The target is a SPOR domain-containing protein from Pseudomonadota, possibly just one domain of it.

Target sequence: MQLGVRNSAGDAQAAFRDMQRKYSQLAGKPELIRQAEVNGKTIYRVRVGPLAKAEATSLCSELQGAGGQCFVAKN

The binder is an antibody Fv with this starting sequence: VH: QVQLVQSGAEVKKPGASVKVSCKASGYSFTDSFIHWVRQAPGQGLEWMGYIDPVIGFPKYAQNFQDRVTMTRDTSISTAYMELSRLRSDDTAVYYCARLPNPFGENYDGDYWGQGTTVTVSS VL: DIVMSQSPSSLSASVGDRVTITCKSSQSIESFDFLDSDLAWYQQKPGKSPKLLIYWVDVRASGVPDRFSGSGSGTDFTLTISSLQPEDFATYYCQQQGWITTFGQGTKLEIK

In silico complex, binder last:
């Protein structure tokens, strides 16, 4: 489950921690920071996981219901 | 090839509702959000919202939040936008679109439906 | 929501001219409140659906000629057409893309 994107690993970790503080639905969930290159730019995907698809879907639905932002990403 | 095919033109009276459909083909329907954008005659593009087809959760532009409902049916790869309590200034072309993912997942261009003309008149 | 303001609202130009269109956002596009945000430019011709030109501020979409370029950061962005062609006369929109999306009001580019 993806929460966002940042330009550095440090900023991605900080964003994950900020999201955990803001949304109790994310408390105790595992951090998964993924580096990727998209069109020549390096990005860091802020993810919760690894999670089974059903768990990711349920968690993202709960988070969006609380006013948060997410989507279910494959891998 | 990716296609988005919308339902036909509608003529409505003030106070009625309209529901526009958008059928997707040429890709896995749940891989991308479906956006709704309208354009009144001679006016600019106005984003109305999107639907996340995986969880069925919409996000709405503030101006539409009390009148719009966005849904989908994954079994027929179709998204819907319903606008209620229509006014004459809701007369517009309504587009569905698959827009690039701004979160860097995949970027393979933009795809738009042909547009659906909704005319609201007494 | 973010407000996107374009300038000018319209302009007339000749084939071969260099044209610059500006877009200002009411908030920084890269602000923390929008965890992931992007700035895009679209072209629209009468009776047609919009077409993506530029995304991520300065990356051309596939098939877009290199005379189109984007630049900017924070709240101030530009689309430049280095040498206008007859097919470039259209309306141009900037767009903030993210968890919520907003278009500018448009800039109509006419041949003169």

The site spans target strands carrying Gln2 to Arg6 and Lys41 to Arg47, a helix bearing Gln64, and a loop around Phe71. Binder residues are prefixed H: (heavy) or L: (light), target residues have no prefix, and numbering runs sequentially along each chain. All structures and binding outcomes here are computed predictions, not laboratory measurements.

## Round 1

Q: H:Pro102 has no stable target contact, while L:Trp99 hydrogen-bonds to Gln69 and lies against Gln69, Cys70 and Phe71. What do H:Pro102Glu and L:Trp99Gly do to binding?

A: Little effect is predicted, so the starting design stays. Both new residues only graze the target. The tryptophan ring may be dispensable, or gains elsewhere, such as a hydrogen bond from H:Asp52 to Gln64, may offset its loss.

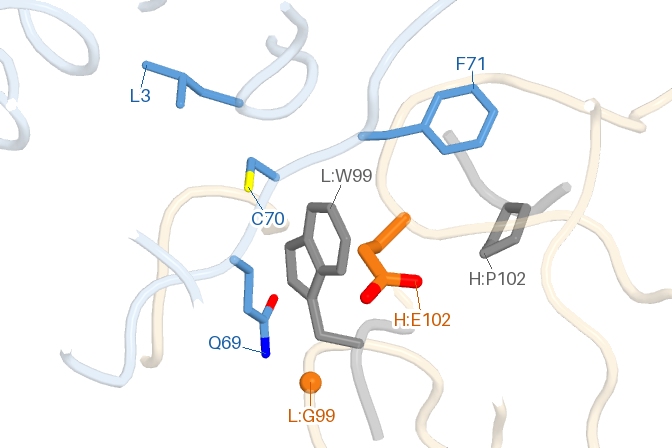
L:Trp99Gly and H:Pro102Glu with Leu3, Gln69, Cys70 and Phe71, showing old side chains in gray, new ones in orange and target residues in blue. These views use one predicted model apiece and draw its polar contacts as dashes; the text follows the consensus of the predictions, so the two can differ.

## Round 2

Q: H:Gly104 makes a backbone hydrogen bond to Arg45, and L:Trp99 rests on the Phe71 loop. Is binding preserved with H:Gly104His and L:Trp99Lys?

A: Yes, predicted binding is essentially preserved, and neither mutation is kept. The histidine meets Phe71 as H:Phe33 and H:Glu105 lose it, perhaps an even trade. The lysine touches Gln69 but sits near the similarly charged Lys22.

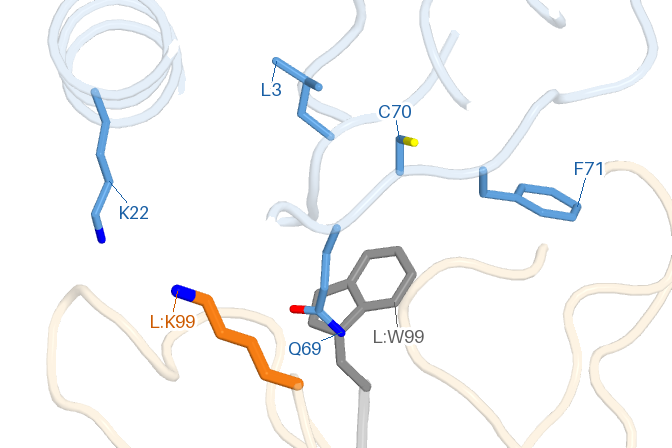
L:Trp99Lys with target Lys22, Gln69, Cys70 and Phe71.

## Round 3

Q: L:Leu35 brushes Leu3 and Arg6, and the H:Gly104 backbone bonds to Arg45. Suppose H:Gly104Glu and L:Leu35Ile are introduced. What happens to binding?

A: Little change is expected, and the starting design remains. The modelled pose is too uncertain to explain why.

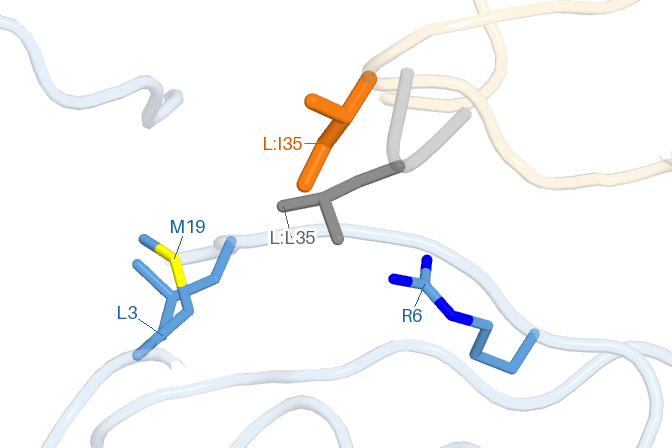
L:Leu35Ile with target Leu3, Arg6 and Met19.

## Round 4

Q: H:Phe103, in CDR-H3, leans on Phe71 and makes a backbone hydrogen bond to Gln2. Does H:Phe103Leu give a poorer binder?

A: No, it is predicted to be about as good, and is not adopted. A smaller hydrophobic side chain may suffice here, though the leucine cannot be placed reliably.

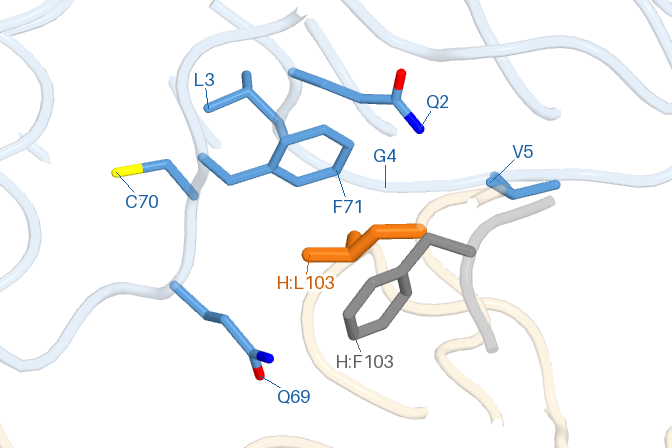
H:Phe103Leu with target Gln2, Leu3, Cys70 and Phe71.

## Round 5

Q: H:Ile55, in CDR-H2, sits against Thr57, Cys60 and Gln64 of the helix. H:Pro102 and L:Ser37 lack stable contacts. How do H:Ile55Thr, H:Pro102Glu and L:Ser37Phe affect binding?

A: They improve predicted binding, and all three are carried forward. H:Thr55 fits against Cys60, Ser61 and Gln64, and both it and H:Asp52 hydrogen-bond to Gln64. H:Glu102 only skims the target, L:Phe37 finds no lasting partner, and L:Trp99 loses much of its loop contact. A small polar residue may suit this partly polar helix face, but no mutation is tested separately.

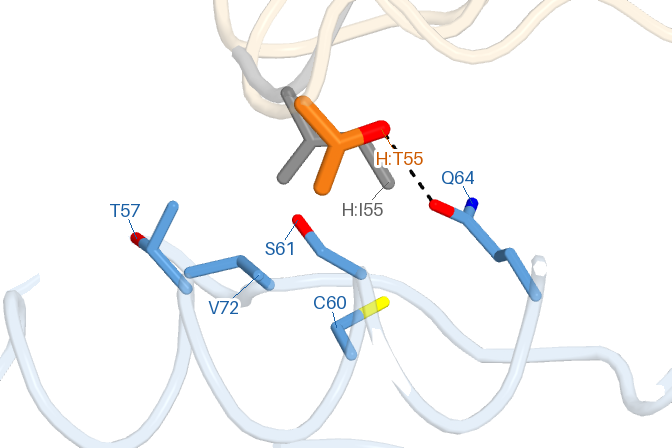
H:Ile55Thr with target Thr57, Cys60, Ser61 and Gln64.

## Round 6

Q: H:Val54 now touches Thr57 and Val72, and L:Leu35 touches Leu3 and Gln69. H:Phe103 spans Gln2, Leu3 and the Phe71 loop, with backbone bonds to Gln2 and Arg45. Is binding preserved with H:Val54Leu, H:Phe103Leu and L:Leu35Ser?

A: Yes, modelled binding roughly matches the best design so far, which stays. H:Leu54 keeps the valine's partners, H:Leu103 retains Gln2, Cys70 and Phe71, and the serine hardly reaches the target. The two hydrophobic swaps probably conserve enough packing.

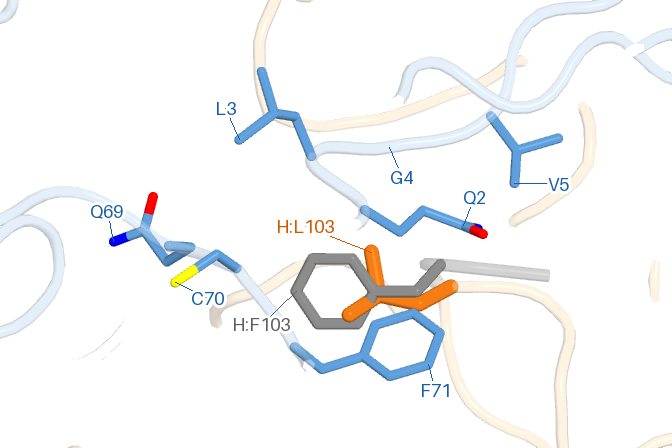
H:Phe103Leu with target Gln2, Leu3, Gln69, Cys70 and Phe71.

## Round 7

Q: H:Phe33 rests on Phe71 and H:Tyr107 on Val38, while L:Phe34 touches Met19 and makes a backbone hydrogen bond to Arg6. What happens if H:Phe33Pro, H:Tyr107Pro and L:Phe34Gly are introduced?

A: Predicted binding changes little, and none is kept. Neither proline holds a contact, but the glycine retains the Arg6 bond, which needs no side chain. The contacts do not explain why losing three rings costs so little.

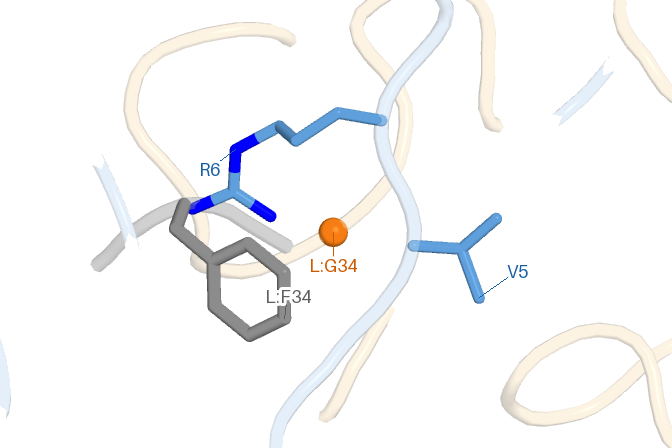
L:Phe34Gly with target Val5 and Arg6, the old binder overlaid on the new pose.

## Round 8

Q: H:Phe57 lies against Gln64, and L:Ser31 grazes Arg6. With H:Phe57Pro and L:Ser31Asp, does the antibody become a poorer binder?

A: Yes, it is predicted to be poorer, so both are dropped. The proline scarcely reaches the helix, the aspartate has no stable partner, and L:Asp36 loses a salt bridge to Arg6. Either reduced helix packing or the disturbed charge pairing could be responsible.

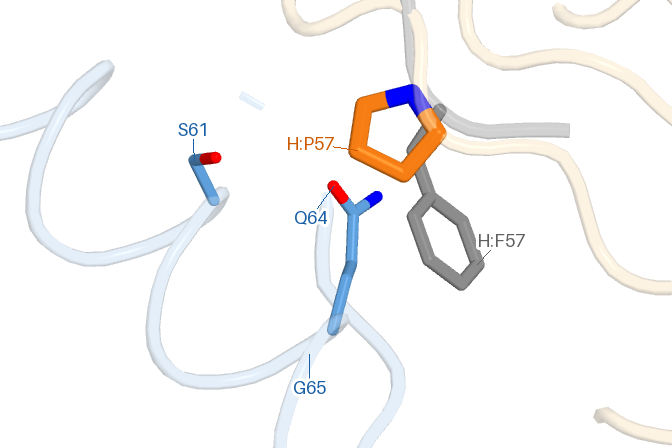
H:Phe57Pro with target Ser61, Gln64 and Gly65.

## Round 9

Q: L:Phe32, in CDR-L1, makes no lasting contact. What does L:Phe32Pro do to binding?

A: It improves computed binding and joins the best design so far. The proline's backbone hydrogen-bonds to Arg6. That arginine also switches its salt bridge from L:Asp36 to H:Glu102, which gains a backbone bond to Gln2. Proline restricts backbone motion, so it may hold the loop in a shape that suits Arg6.

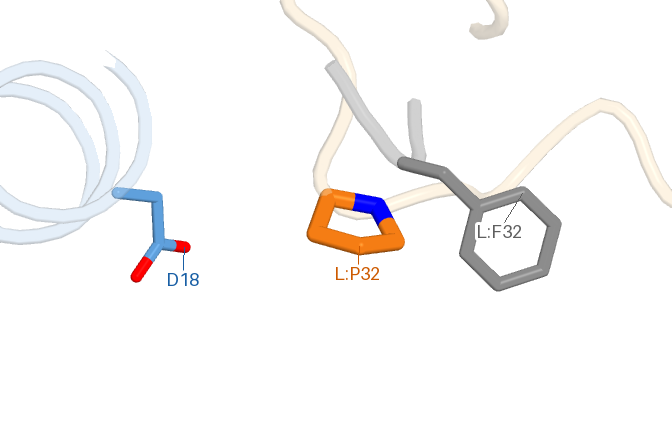
L:Phe32Pro with target Asp18.

## Round 10

Q: H:Ser28 brushes Lys74, H:Phe33 meets Phe71, and H:Phe57 meets Gln64. Is binding preserved with H:Ser28Tyr, H:Phe33Leu and H:Phe57Leu?

A: No, predicted binding is reduced, and the mutations are discarded. The tyrosine holds no contact, while both leucines keep the old partners and H:Leu57 adds Ser61. A flat ring may cover Gln64 better, but the contacts reveal no clear cause.

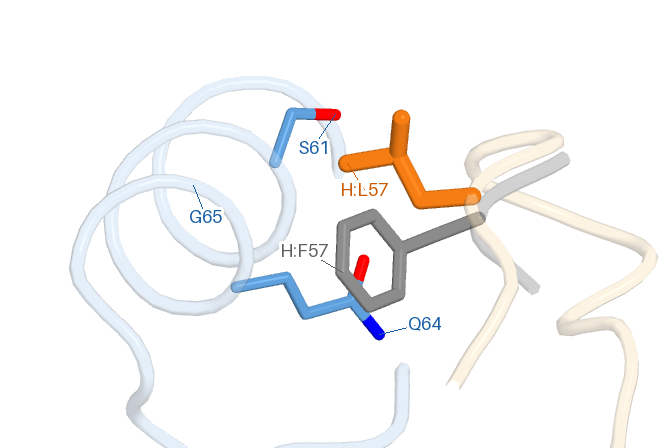
H:Phe57Leu with target Ser61, Gln64 and Gly65.

## Round 11

Q: H:Glu102 pairs with Arg6, touches Val5 and has a backbone bond to Gln2. H:Ser28 still skims Lys74, and H:Phe33 rests on Phe71. Suppose H:Ser28Thr, H:Phe33Tyr and H:Glu102Tyr are introduced. What follows?

A: Binding is expected to weaken, so none is retained. H:Tyr33 keeps Phe71 and hydrogen-bonds to the Cys70 backbone, while H:Thr28 has no stable contact. H:Tyr102 bonds to Gln69 in place of the glutamate's partners. Losing the Arg6 salt bridge plausibly outweighs the new bonds.

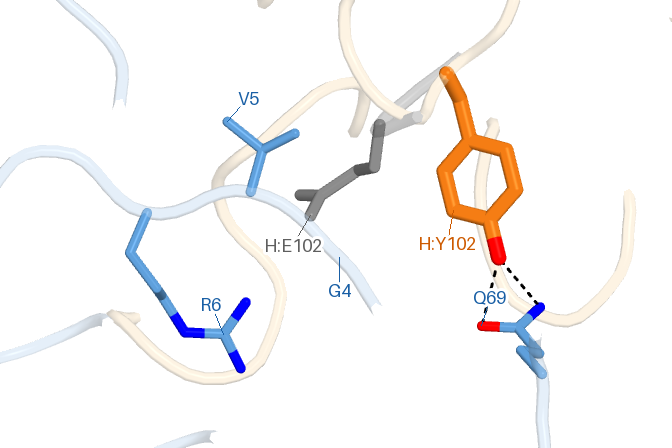
H:Glu102Tyr with target Gly4, Val5, Arg6 and Gln69.

## Round 12

Q: H:Phe33, in CDR-H1, lies against Phe71. Does H:Phe33Asp make a poorer binder?

A: Yes, a far poorer one in the prediction, and it is rejected. The aspartate makes no stable contact, and H:Glu102 loses its bonds to Gln2 and Arg6. Since proline is tolerated here in round 7, the likely problem is a charge beside hydrophobic Phe71, more than the missing ring.

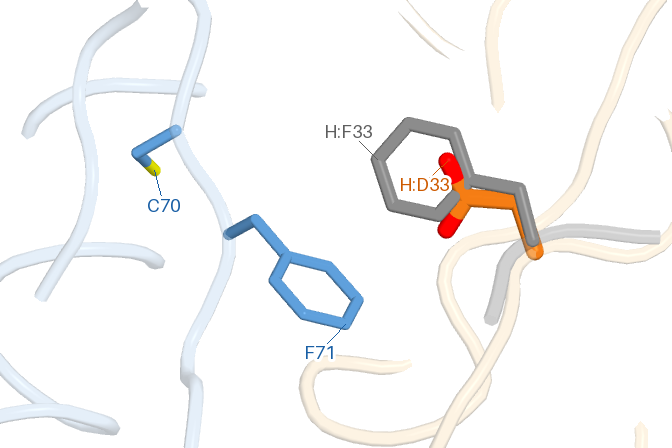
H:Phe33Asp with target Cys70 and Phe71.

## Round 13

Q: H:Asp31 lightly touches Phe71 and Lys74, H:Glu105 grazes Gln2, and L:Trp56 covers Val5, Lys41 and Ile43. How do H:Asp31Leu, H:Glu105Phe and L:Trp56Tyr affect binding?

A: They greatly impair predicted binding and are not kept. The pose is too uncertain to assign contacts. Removing two acids facing a site rich in basic residues may contribute, as may shrinking the tryptophan.

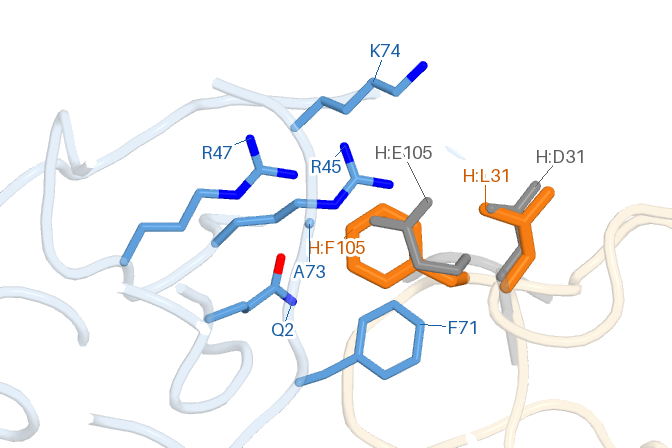
H:Glu105Phe and H:Asp31Leu with target Gln2, Arg45, Arg47, Phe71 and Lys74.

## Round 14

Q: H:Phe103 now contacts Leu3 and Cys70, while H:Gly104 has no stable partner. Is binding preserved with H:Phe103Leu and H:Gly104His?

A: Predicted binding is preserved and improved, and both are carried forward. The leucine nestles against Leu3, Gln69 and Cys70, the histidine and H:Val54 meet Phe71, and H:Ser28 hydrogen-bonds to Lys74. Fuller coverage of this loop may explain the gain. Both mutations appear in earlier neutral rounds, so the benefit may depend on their pairing or on the other mutations present.

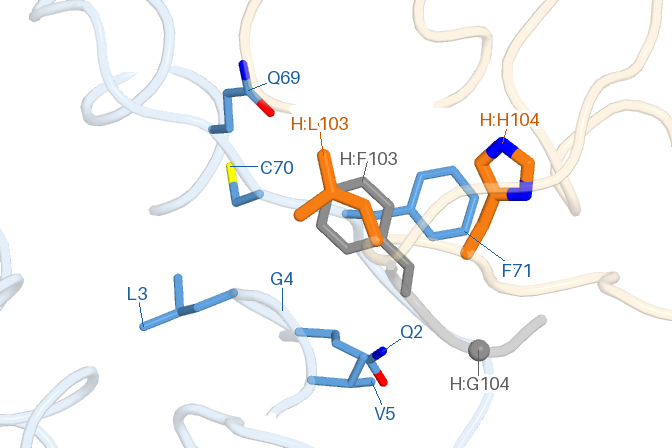
H:Phe103Leu and H:Gly104His with target Leu3, Gln69, Cys70 and Phe71.

## Round 15

Q: H:Ser28 bonds to Lys74, H:Phe57 covers Gln64, and H:Leu103 touches Leu3, Gln69 and Cys70. What happens if H:Ser28Phe, H:Phe57Thr and H:Leu103Ile are introduced?

A: Binding is predicted to weaken sharply, and all three are dropped. The Lys74 bond disappears, though H:Thr57 touches and hydrogen-bonds to Gln64. H:Ile103 contacts Cys70 and Phe71 and makes a backbone bond to Gln2, while H:Glu102 loses Gln2 and Gly4. The lost serine hydroxyl, the missing H:Phe57 ring or isoleucine's branching near the backbone could each contribute.

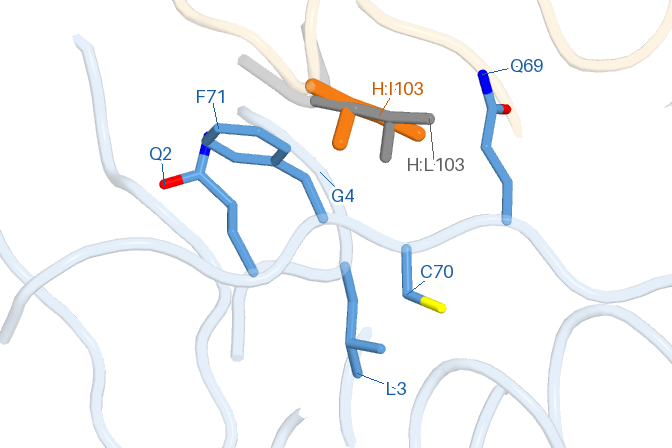
H:Leu103Ile with target Gln2, Leu3, Gly4, Cys70 and Phe71.

## The resulting design

The best design overall comes from round 14 and carries H:Ile55Thr, H:Pro102Glu, H:Phe103Leu, H:Gly104His, L:Phe32Pro and L:Ser37Phe. It is predicted to bind far better than the start, with moderate confidence in the modelled interface.

Final sequence: VH: QVQLVQSGAEVKKPGASVKVSCKASGYSFTDSFIHWVRQAPGQGLEWMGYIDPVTGFPKYAQNFQDRVTMTRDTSISTAYMELSRLRSDDTAVYYCARLPNELHENYDGDYWGQGTTVTVSS VL: DIVMSQSPSSLSASVGDRVTITCKSSQSIESPDFLDFDLAWYQQKPGKSPKLLIYWVDVRASGVPDRFSGSGSGTDFTLTISSLQPEDFATYYCQQQGWITTFGQGTKLEIK

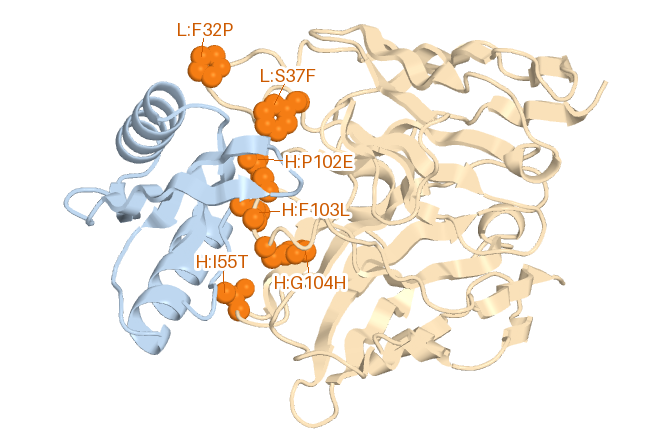
The whole final complex, with the target pale blue, the binder pale orange and side chains that differ from the start as orange spheres.

## What this target wants

Around the target's Phe71 loop, the predictions favor hydrophobic or ring side chains: H:Phe33, H:Val54, H:Leu103 and H:His104. At Gln64 on the helix, they favor small hydrogen-bonding residues, H:Asp52 and H:Thr55, beside aromatic H:Phe57.

Along the strands, the favored design pairs acids with bases: H:Glu102 with Arg6, H:Glu105 with Arg45, and L:Asp58 with Lys41. L:Trp56 covers Val38, Lys41 and Ile43. L:Pro32, the only mutation to improve predicted binding on its own, adds a backbone bond to Arg6. The side chains at L:34, L:35 and L:99 appear more forgiving.

The clearest thing to avoid is aspartate at H:33, beside Phe71. The predictions also disfavor replacing H:Ser28, H:Phe57 or H:Glu102, or changing H:Asp31, H:Glu105 and L:Trp56 together, though these warnings rest on combined mutations.